# Nanobody mutations against a Rhodospirillales DUF3788 family protein

Target sequence: MALFSSADDKNESAAAPVDPAWVRSAKGHFNRLIYLEPDEIGLSGQGGVYVIWHKGVRPQWLYAGSTGDLGRTLVQALDNEDIYSYEPRGGLWCTWSFIRPEYRDGAVLYLRRLLKTVIPPHPGDEIDENKVQPVPVLPPG

Starting nanobody, numbered sequentially rather than by an antibody scheme: DVQLVESGGGLVQPGGSLRLSCAASESGYVSGIMAWYRQGPGEQRELVAVILSSGFIVYADSVKGRFTISRDNAKNMVYLLMSNLRPEDTAVYYCNRIGHSPWGQGTQVTVSS

Folding the sequences together gives this model.
């Protein structure tokens, strides 16, 4: 499914952010990271863009990234001390979008800048800002 | 395929204790992120406790202070020590590795006077 169109067939002066259709639970809420059951919701082996944040008195956007396997990646995030150390601060929450591979880096770059995510990119998850054009997307919310 | 076998359930009076065990069929399996879940009659399965690969532990609010998750990697076992049991703890308890799973058969815990 194409969630985004590149600027190659648009005549736009400033492209409005596209809604990436961030996934919510059946009750309309975002998912708690520690309660995620990727196989039961069909997430294993699915690629896309994901966002992790914590709630509480001072909520913060923690991380945005892309992957070829959302299920594995989101579960592995629980083993990252930079991420799981925030669970006591009000709980970890997550969402994702099945953005096509060609747009993932641009969307992540845009989101990292927009949300000011507090955890720097993991090794190997850096985006070369000189080579990647931001792809404007609406933030979760 | 890895098999997970839960055991240690039974009938116990309110205020009692039980220790649940989860045996995995393959070495190294329980070193991942392991969790206990429970499902009461007519209810959806809910998380009870999780132990991360690092050893960091999170409990559901309803069991915090009463239940203890642990593991023994050498024996390929995960445990749930349940104390001060209440009737609302009545459920089938399952263990699983987060991220993958066939589910085991579970072990029934019944808290009744």
């Amino acid at each position: 499914m194409a969630l985004f169109s590149s600027a190659d067939d648009k005549n736009e002066s400033a492209a409005a952010p596209v809604d990436p259709a961030w996934v919510r639970s059946a009750k309309g809420h975002f998912n708690r990271l520690i309660y995620l059951e990727p196989d039961e919701i069909g997430l294993s082996g699915q690629g896309g863009v994901y966002v992790i944040w914590h709630k509480g008195v001072r909520p913060q956007w923690l991380y945005a990234g892309s992957t070829g396997d959302l299920g594995r990646t989101l579960v592995q995030a629980l083993d990252n001390e930079d991420i799981y150390s925030y669970e006591p601060r009000g709980g970890l929450w997550c969402t994702w979008s099945f953005i096509r591979p060609e747009y993932r880096d641009g969307a992540v770059l845009y989101l990292r800048r927009l949300l000011k995510t507090v955890i720097p990119p993991h090794p190997g998850d850096e985006i070369d800002e000189n080579k990647v054009q931001p792809v404007p997307v609406l933030p979760p919310g | 395929d890895v098999q997970l076998v839960e055991s240690g359930g039974g009938l116990v009076q309110p205020g009692g204790s039980l220790r649940l065990s989860c045996a995995a069929s393959e070495s190294g399996y329980v070193s991942g992120i392991m969790a206990w879940y429970r499902q009461g009659p007519g209810e959806q399965r809910e998380l009870v406790a999780v132990i991360l690969s690092s050893g960091f532990i999170v409990y559901a609010d309803s069991v915090k202070g009463r239940f203890t998750i642990s593991r023994d990697n050498a024996k390929n076992m995960v445990y749930l020590l349940m104390s001060n049991l209440r009737p609302e703890d009545t459920a089938v308890y399952y263990c699983n590795r987060i991220g993958h799973s066939p589910w085991g058969q579970g072990t029934q815990v019944t808290v009744s006077s």

Every structure and every effect on binding described here came from a computational prediction, not a measurement.

## CDR1 and CDR2 around target D79 and Y84

The first step, F56→Y + S101→A, gave a much poorer predicted binder than the starting nanobody. F56 in CDR2 had rested against target Y84 and P88, and S101 in CDR3 had made a backbone hydrogen bond to target D39. The variant could not be placed reliably, so its contacts offered no explanation.

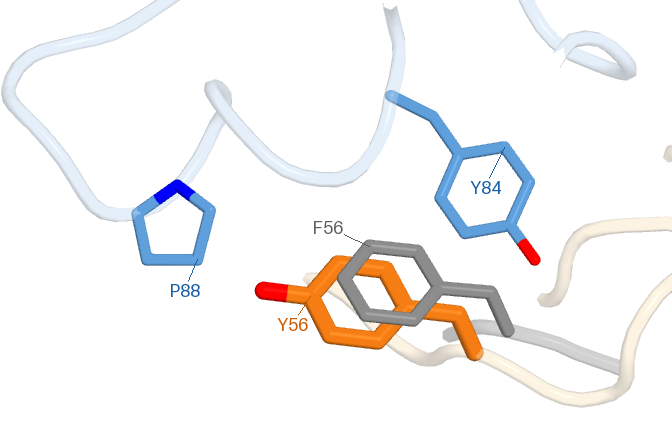
F56→Y beside target Y84 and P88, with the old side chain gray, the new one orange and target residues blue. Only one of the repeated predictions is pictured each time, with dashes for its possible hydrogen bonds; the text counts only contacts that most of the models share.

S53→F in CDR2 was predicted to be severely damaging. The serine had hydrogen bonded to target D79 through both backbone and side chain, and no dependable binding mode replaced that arrangement. Phenylalanine lacks the hydroxyl and may have crowded the acidic group.

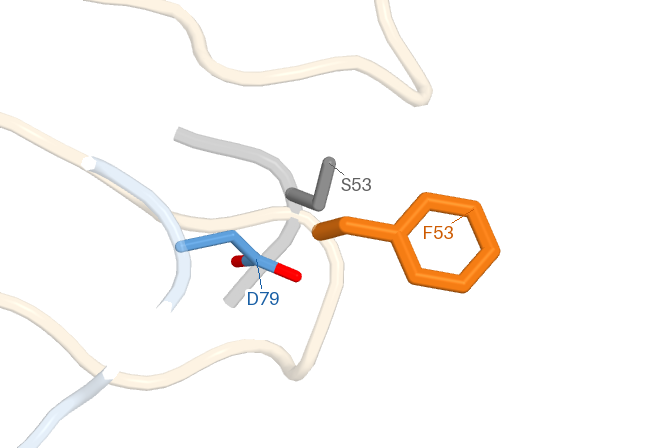
S53→F beside target D79.

With I33→F + S53→H + G99→N, predicted binding was far weaker. I33 in CDR1 had lain against target V75, L78 and D79, while G99 in CDR3 had grazed target P38, D39 and V75. The new pose was uncertain. All three residues grew, so crowding was plausible, but no single mutation could be blamed.

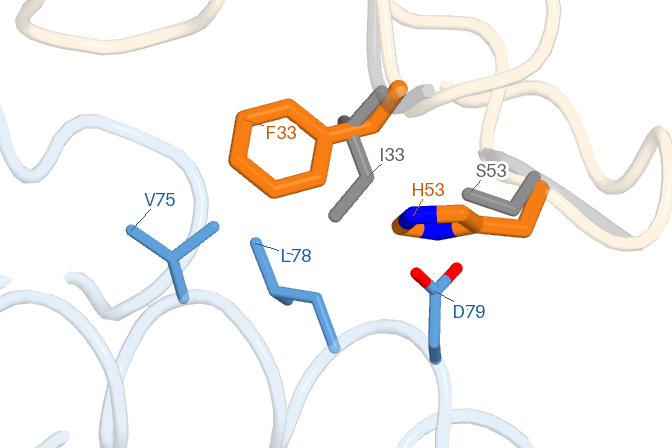
I33→F and S53→H overlaid on the parent pose, near target V75, L78 and D79.

I33→L + L52→Q + S53→R was also expected to hurt greatly, and again left the complex unresolved. L52 in CDR2 had covered target L78 and Y84, a largely nonpolar surface that glutamine might suit poorly. Arginine offered a charge complementary to target D79, but that was not enough in this combination.

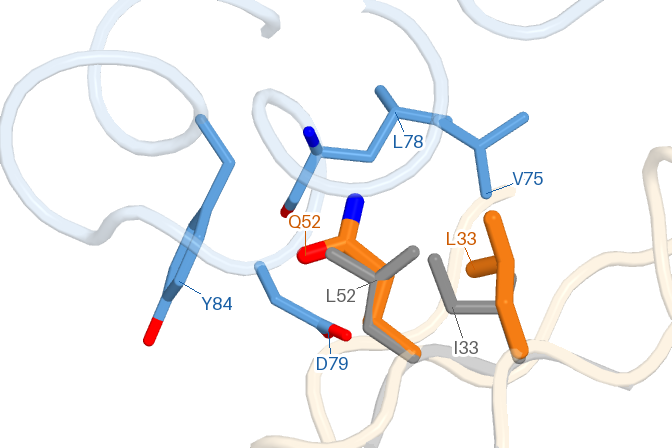
L52→Q and I33→L overlaid on the parent pose, near target V75, L78, D79 and Y84.

I33→V alone produced a better predicted binder and became the parent sequence. Valine, shorter by a methyl group, kept contact with target D79 but gave up V75 and L78, and the nanobody shifted. Framework Y37 met target Y35, L47 formed a backbone hydrogen bond to that same tyrosine, and V50 reached target Y84. Meanwhile, L52 left target L78 and S54 lost its hold on target Y84. The benefit seemed to come from reseating the whole binding face.

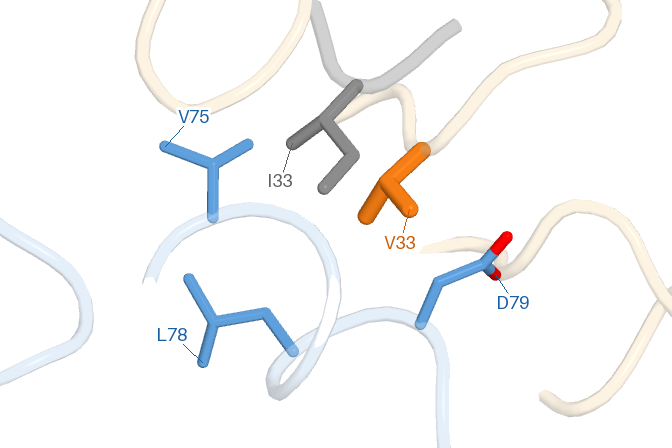
I33→V among target V75, L78 and D79.

On this new parent, L52→V + S53→G + S54→Y sharply weakened predicted binding. L52 had contacted target D79, E81 and Y84, while S53 and S54 had hydrogen bonded to target D79 and E81, respectively. Rewriting the CDR2 tip put all these interactions at risk, though without a trustworthy pose the cause remained open.

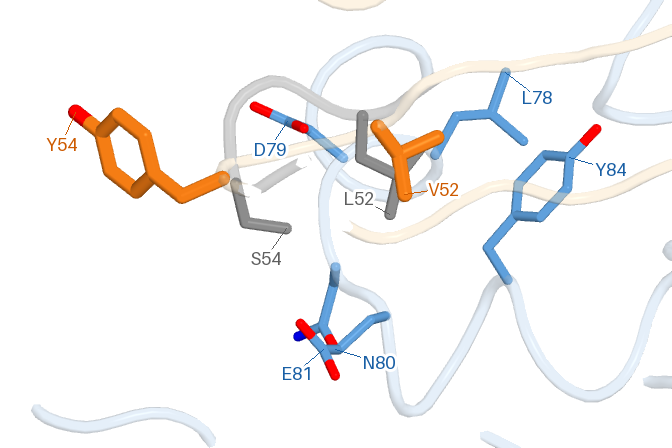
L52→V and S54→Y overlaid on the parent pose, near target L78, D79, N80, E81 and Y84.

## The CDR2 face and the acidic edge at target D39

L52→F + S54→G + S101→R was predicted to be highly advantageous, and all three mutations were carried forward. The nanobody shifted again, with F52 spread across target L78, Y84 and E87. G54 made a backbone hydrogen bond to target Y84, replacing the serine's bond to E81. Where S101 had only skimmed target D39 and E40, arginine lay against D39 and formed a salt bridge with it.

Elsewhere, V33 regained target L78 and exchanged packing against D79 for a backbone hydrogen bond. Framework R45 bridged to target E40, while the recently gained contacts with target Y35 disappeared. Broader aromatic coverage and charge pairing both plausibly helped, but this step did not separate them.

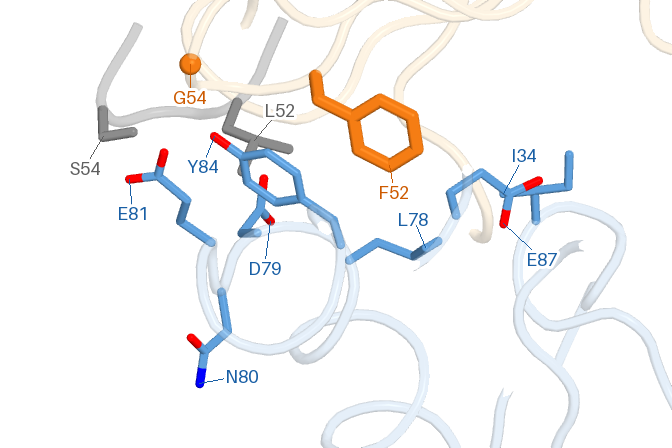
L52→F and S54→G with nearby target residues, including L78, E81, Y84 and E87.

Predicted binding was stronger after S53→G + F56→Y, which entered the parent sequence. G53 gave up the hydrogen bond to target D79 and only brushed Y84. Y56 kept the phenylalanine's contacts with target E87 and P88, and the nanobody's V58 also settled against target E87. Glycine may have let the loop relax, although the contacts did not clearly explain the gain. Both mutations had appeared in unfavorable combinations earlier, so their context evidently mattered.

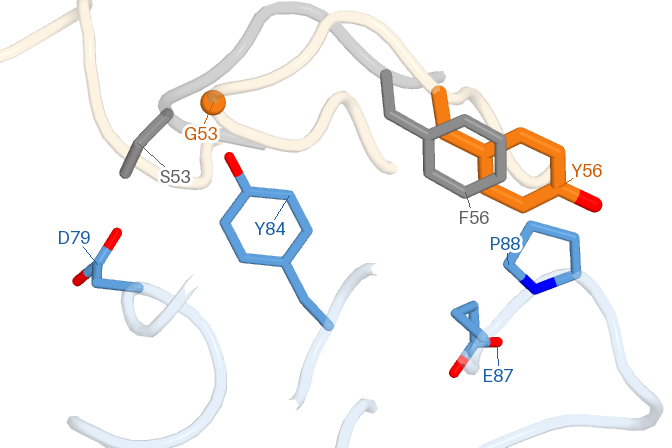
F56→Y and S53→G near target D79, Y84, E87 and P88.

## The flanks of target I34, D79 and P88

G32→N + V50→F made a much poorer predicted binder. In CDR1, N32 stayed as marginal to target D79 as the glycine had been. In CDR2, F50 pressed against target I34, which valine had scarcely reached, but L47 lost its own contact with I34 and R45 lost its salt bridge to target E40. The larger ring may have pushed the framework away.

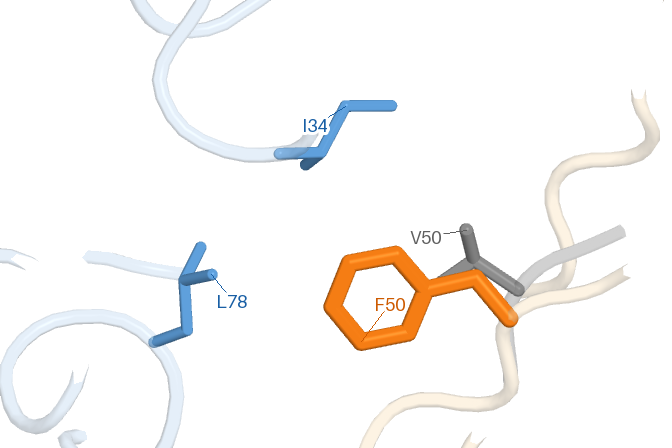
V50→F beside target I34 and L78.

G32→R + H100→N was predicted to be tolerated, with no clear gain, so the parent sequence stayed. R32 made fuller contact with target D79, though without a salt bridge. In CDR3, N100 lost the histidine's faint contact with target V75. Either both changes mattered little or their effects cancelled.

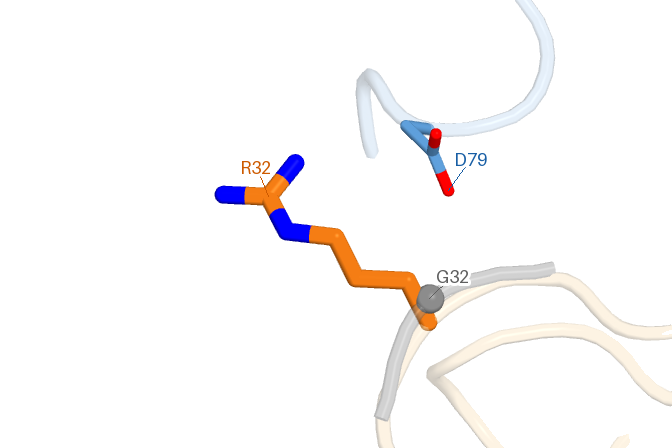
G32→R beside target D79.

Y56→L left predicted binding about the same and was not kept. Leucine retained target P88 and traded E87 for Y84, while L47 lost target I34 and V58 lost target E87. A nonpolar side chain near the proline apparently sufficed without an aromatic ring.

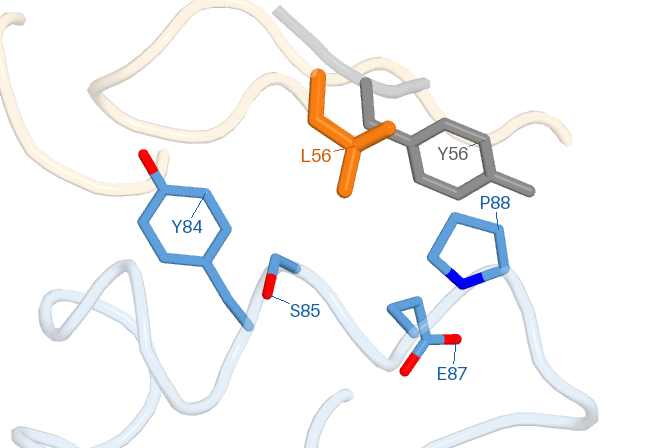
Y56→L near target Y84, S85, E87 and P88.

## CDR3 and the center of the interface

R97→Y + R101→D, both in CDR3, was expected to hurt badly. Tyrosine still touched and hydrogen bonded to target D79, but could not reproduce the arginine's salt bridge. D101 replaced the salt bridge to target D39 with a close approach of like charges. Lost charge complementarity was the likely cause, although the share of each position was unknown.

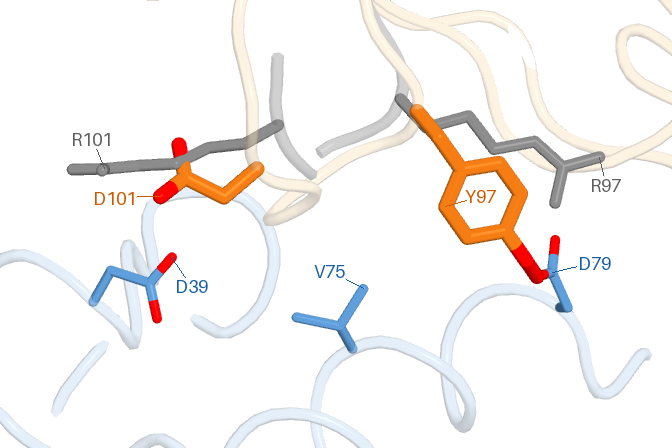
R101→D and R97→Y near target D39, V75 and D79.

Y56→Q + G99→W yielded a poorer predicted binder. Q56 contacted target Y84 and P88 rather than E87 and P88. Where glycine had made only glancing contact, W99 lay along target Y35 through P38 and V75, and hydrogen bonded to the backbone of target I34 and L36. V58 also gained target I34, but the salt bridge from R45 to target E40 was lost. That loss, or the polar residue at position 56, may have outweighed the added contact.

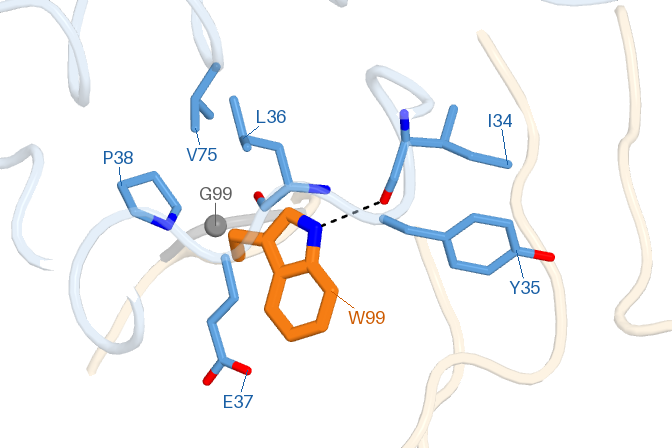
G99→W among target I34, Y35, L36, E37, P38 and V75.

Restoring two starting residues with F52→L + R101→S made predicted binding far weaker. F52 had spanned target I34, L78, Y84 and E87, whereas leucine reached only E87. S101 hydrogen bonded to target D39 in place of the salt bridge. New contacts from V33 to target D79 and V58 to target I34 did not compensate, suggesting that the ring, the charge or both were important.

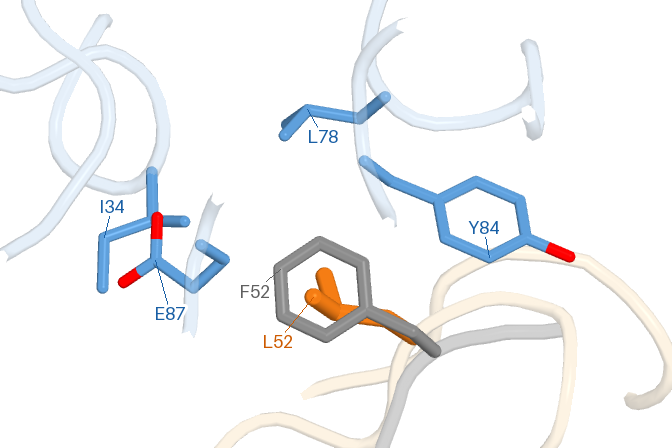
F52→L among target I34, L78, Y84 and E87.

V33→L + G53→S + H100→S was predicted to be very damaging. L33 still met target L78 but lost the backbone hydrogen bond to D79. S53 leaned on target Y84 without recovering its earlier bond to D79, and S100 made no lasting contact where histidine had grazed target V75. A larger residue at position 33 may have displaced the backbone, though it was not tested alone.

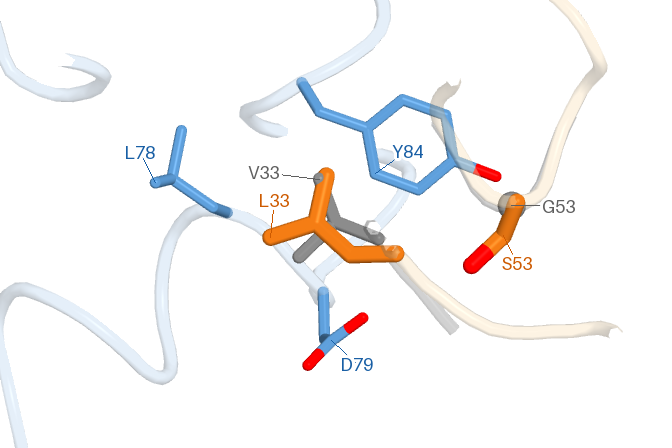
V33→L and G53→S near target L78, D79 and Y84.

## The whole interface

The best design carried I33→V + L52→F + S53→G + S54→G + F56→Y + S101→R and was a far better predicted binder than the starting nanobody.

Final sequence: DVQLVESGGGLVQPGGSLRLSCAASESGYVSGVMAWYRQGPGEQRELVAVIFGGGYIVYADSVKGRFTISRDNAKNMVYLLMSNLRPEDTAVYYCNRIGHRPWGQGTQVTVSS

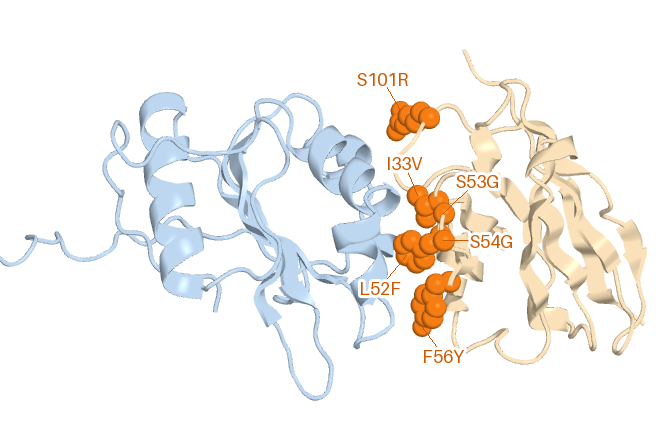
The final complex, with the target pale blue, the nanobody pale orange and side chains that differ from the start as orange spheres.

The confidently modelled interface favored a nonpolar center flanked by positive charges. Nanobody F52 and I98 covered target I34 and L78, with F52 extending to Y84 and E87, while L47 covered target I34 and Y35. Arginines at nanobody positions 45, 97 and 101 paired with target E40, D79 and D39, respectively.

The predictions also favored a compact valine at position 33 and, in combination with other mutations, glycines at 53 and 54. In that setting, V33 and G54 made backbone hydrogen bonds to target D79 and Y84. Position 56 accepted tyrosine or leucine against target P88. The predictions disfavored bulk at 53, along with combinations that enlarged 33, 50 or 99, removed the ring at 52 or took away the CDR3 arginines. Added contact was not expected to help where it came at the cost of an existing salt bridge.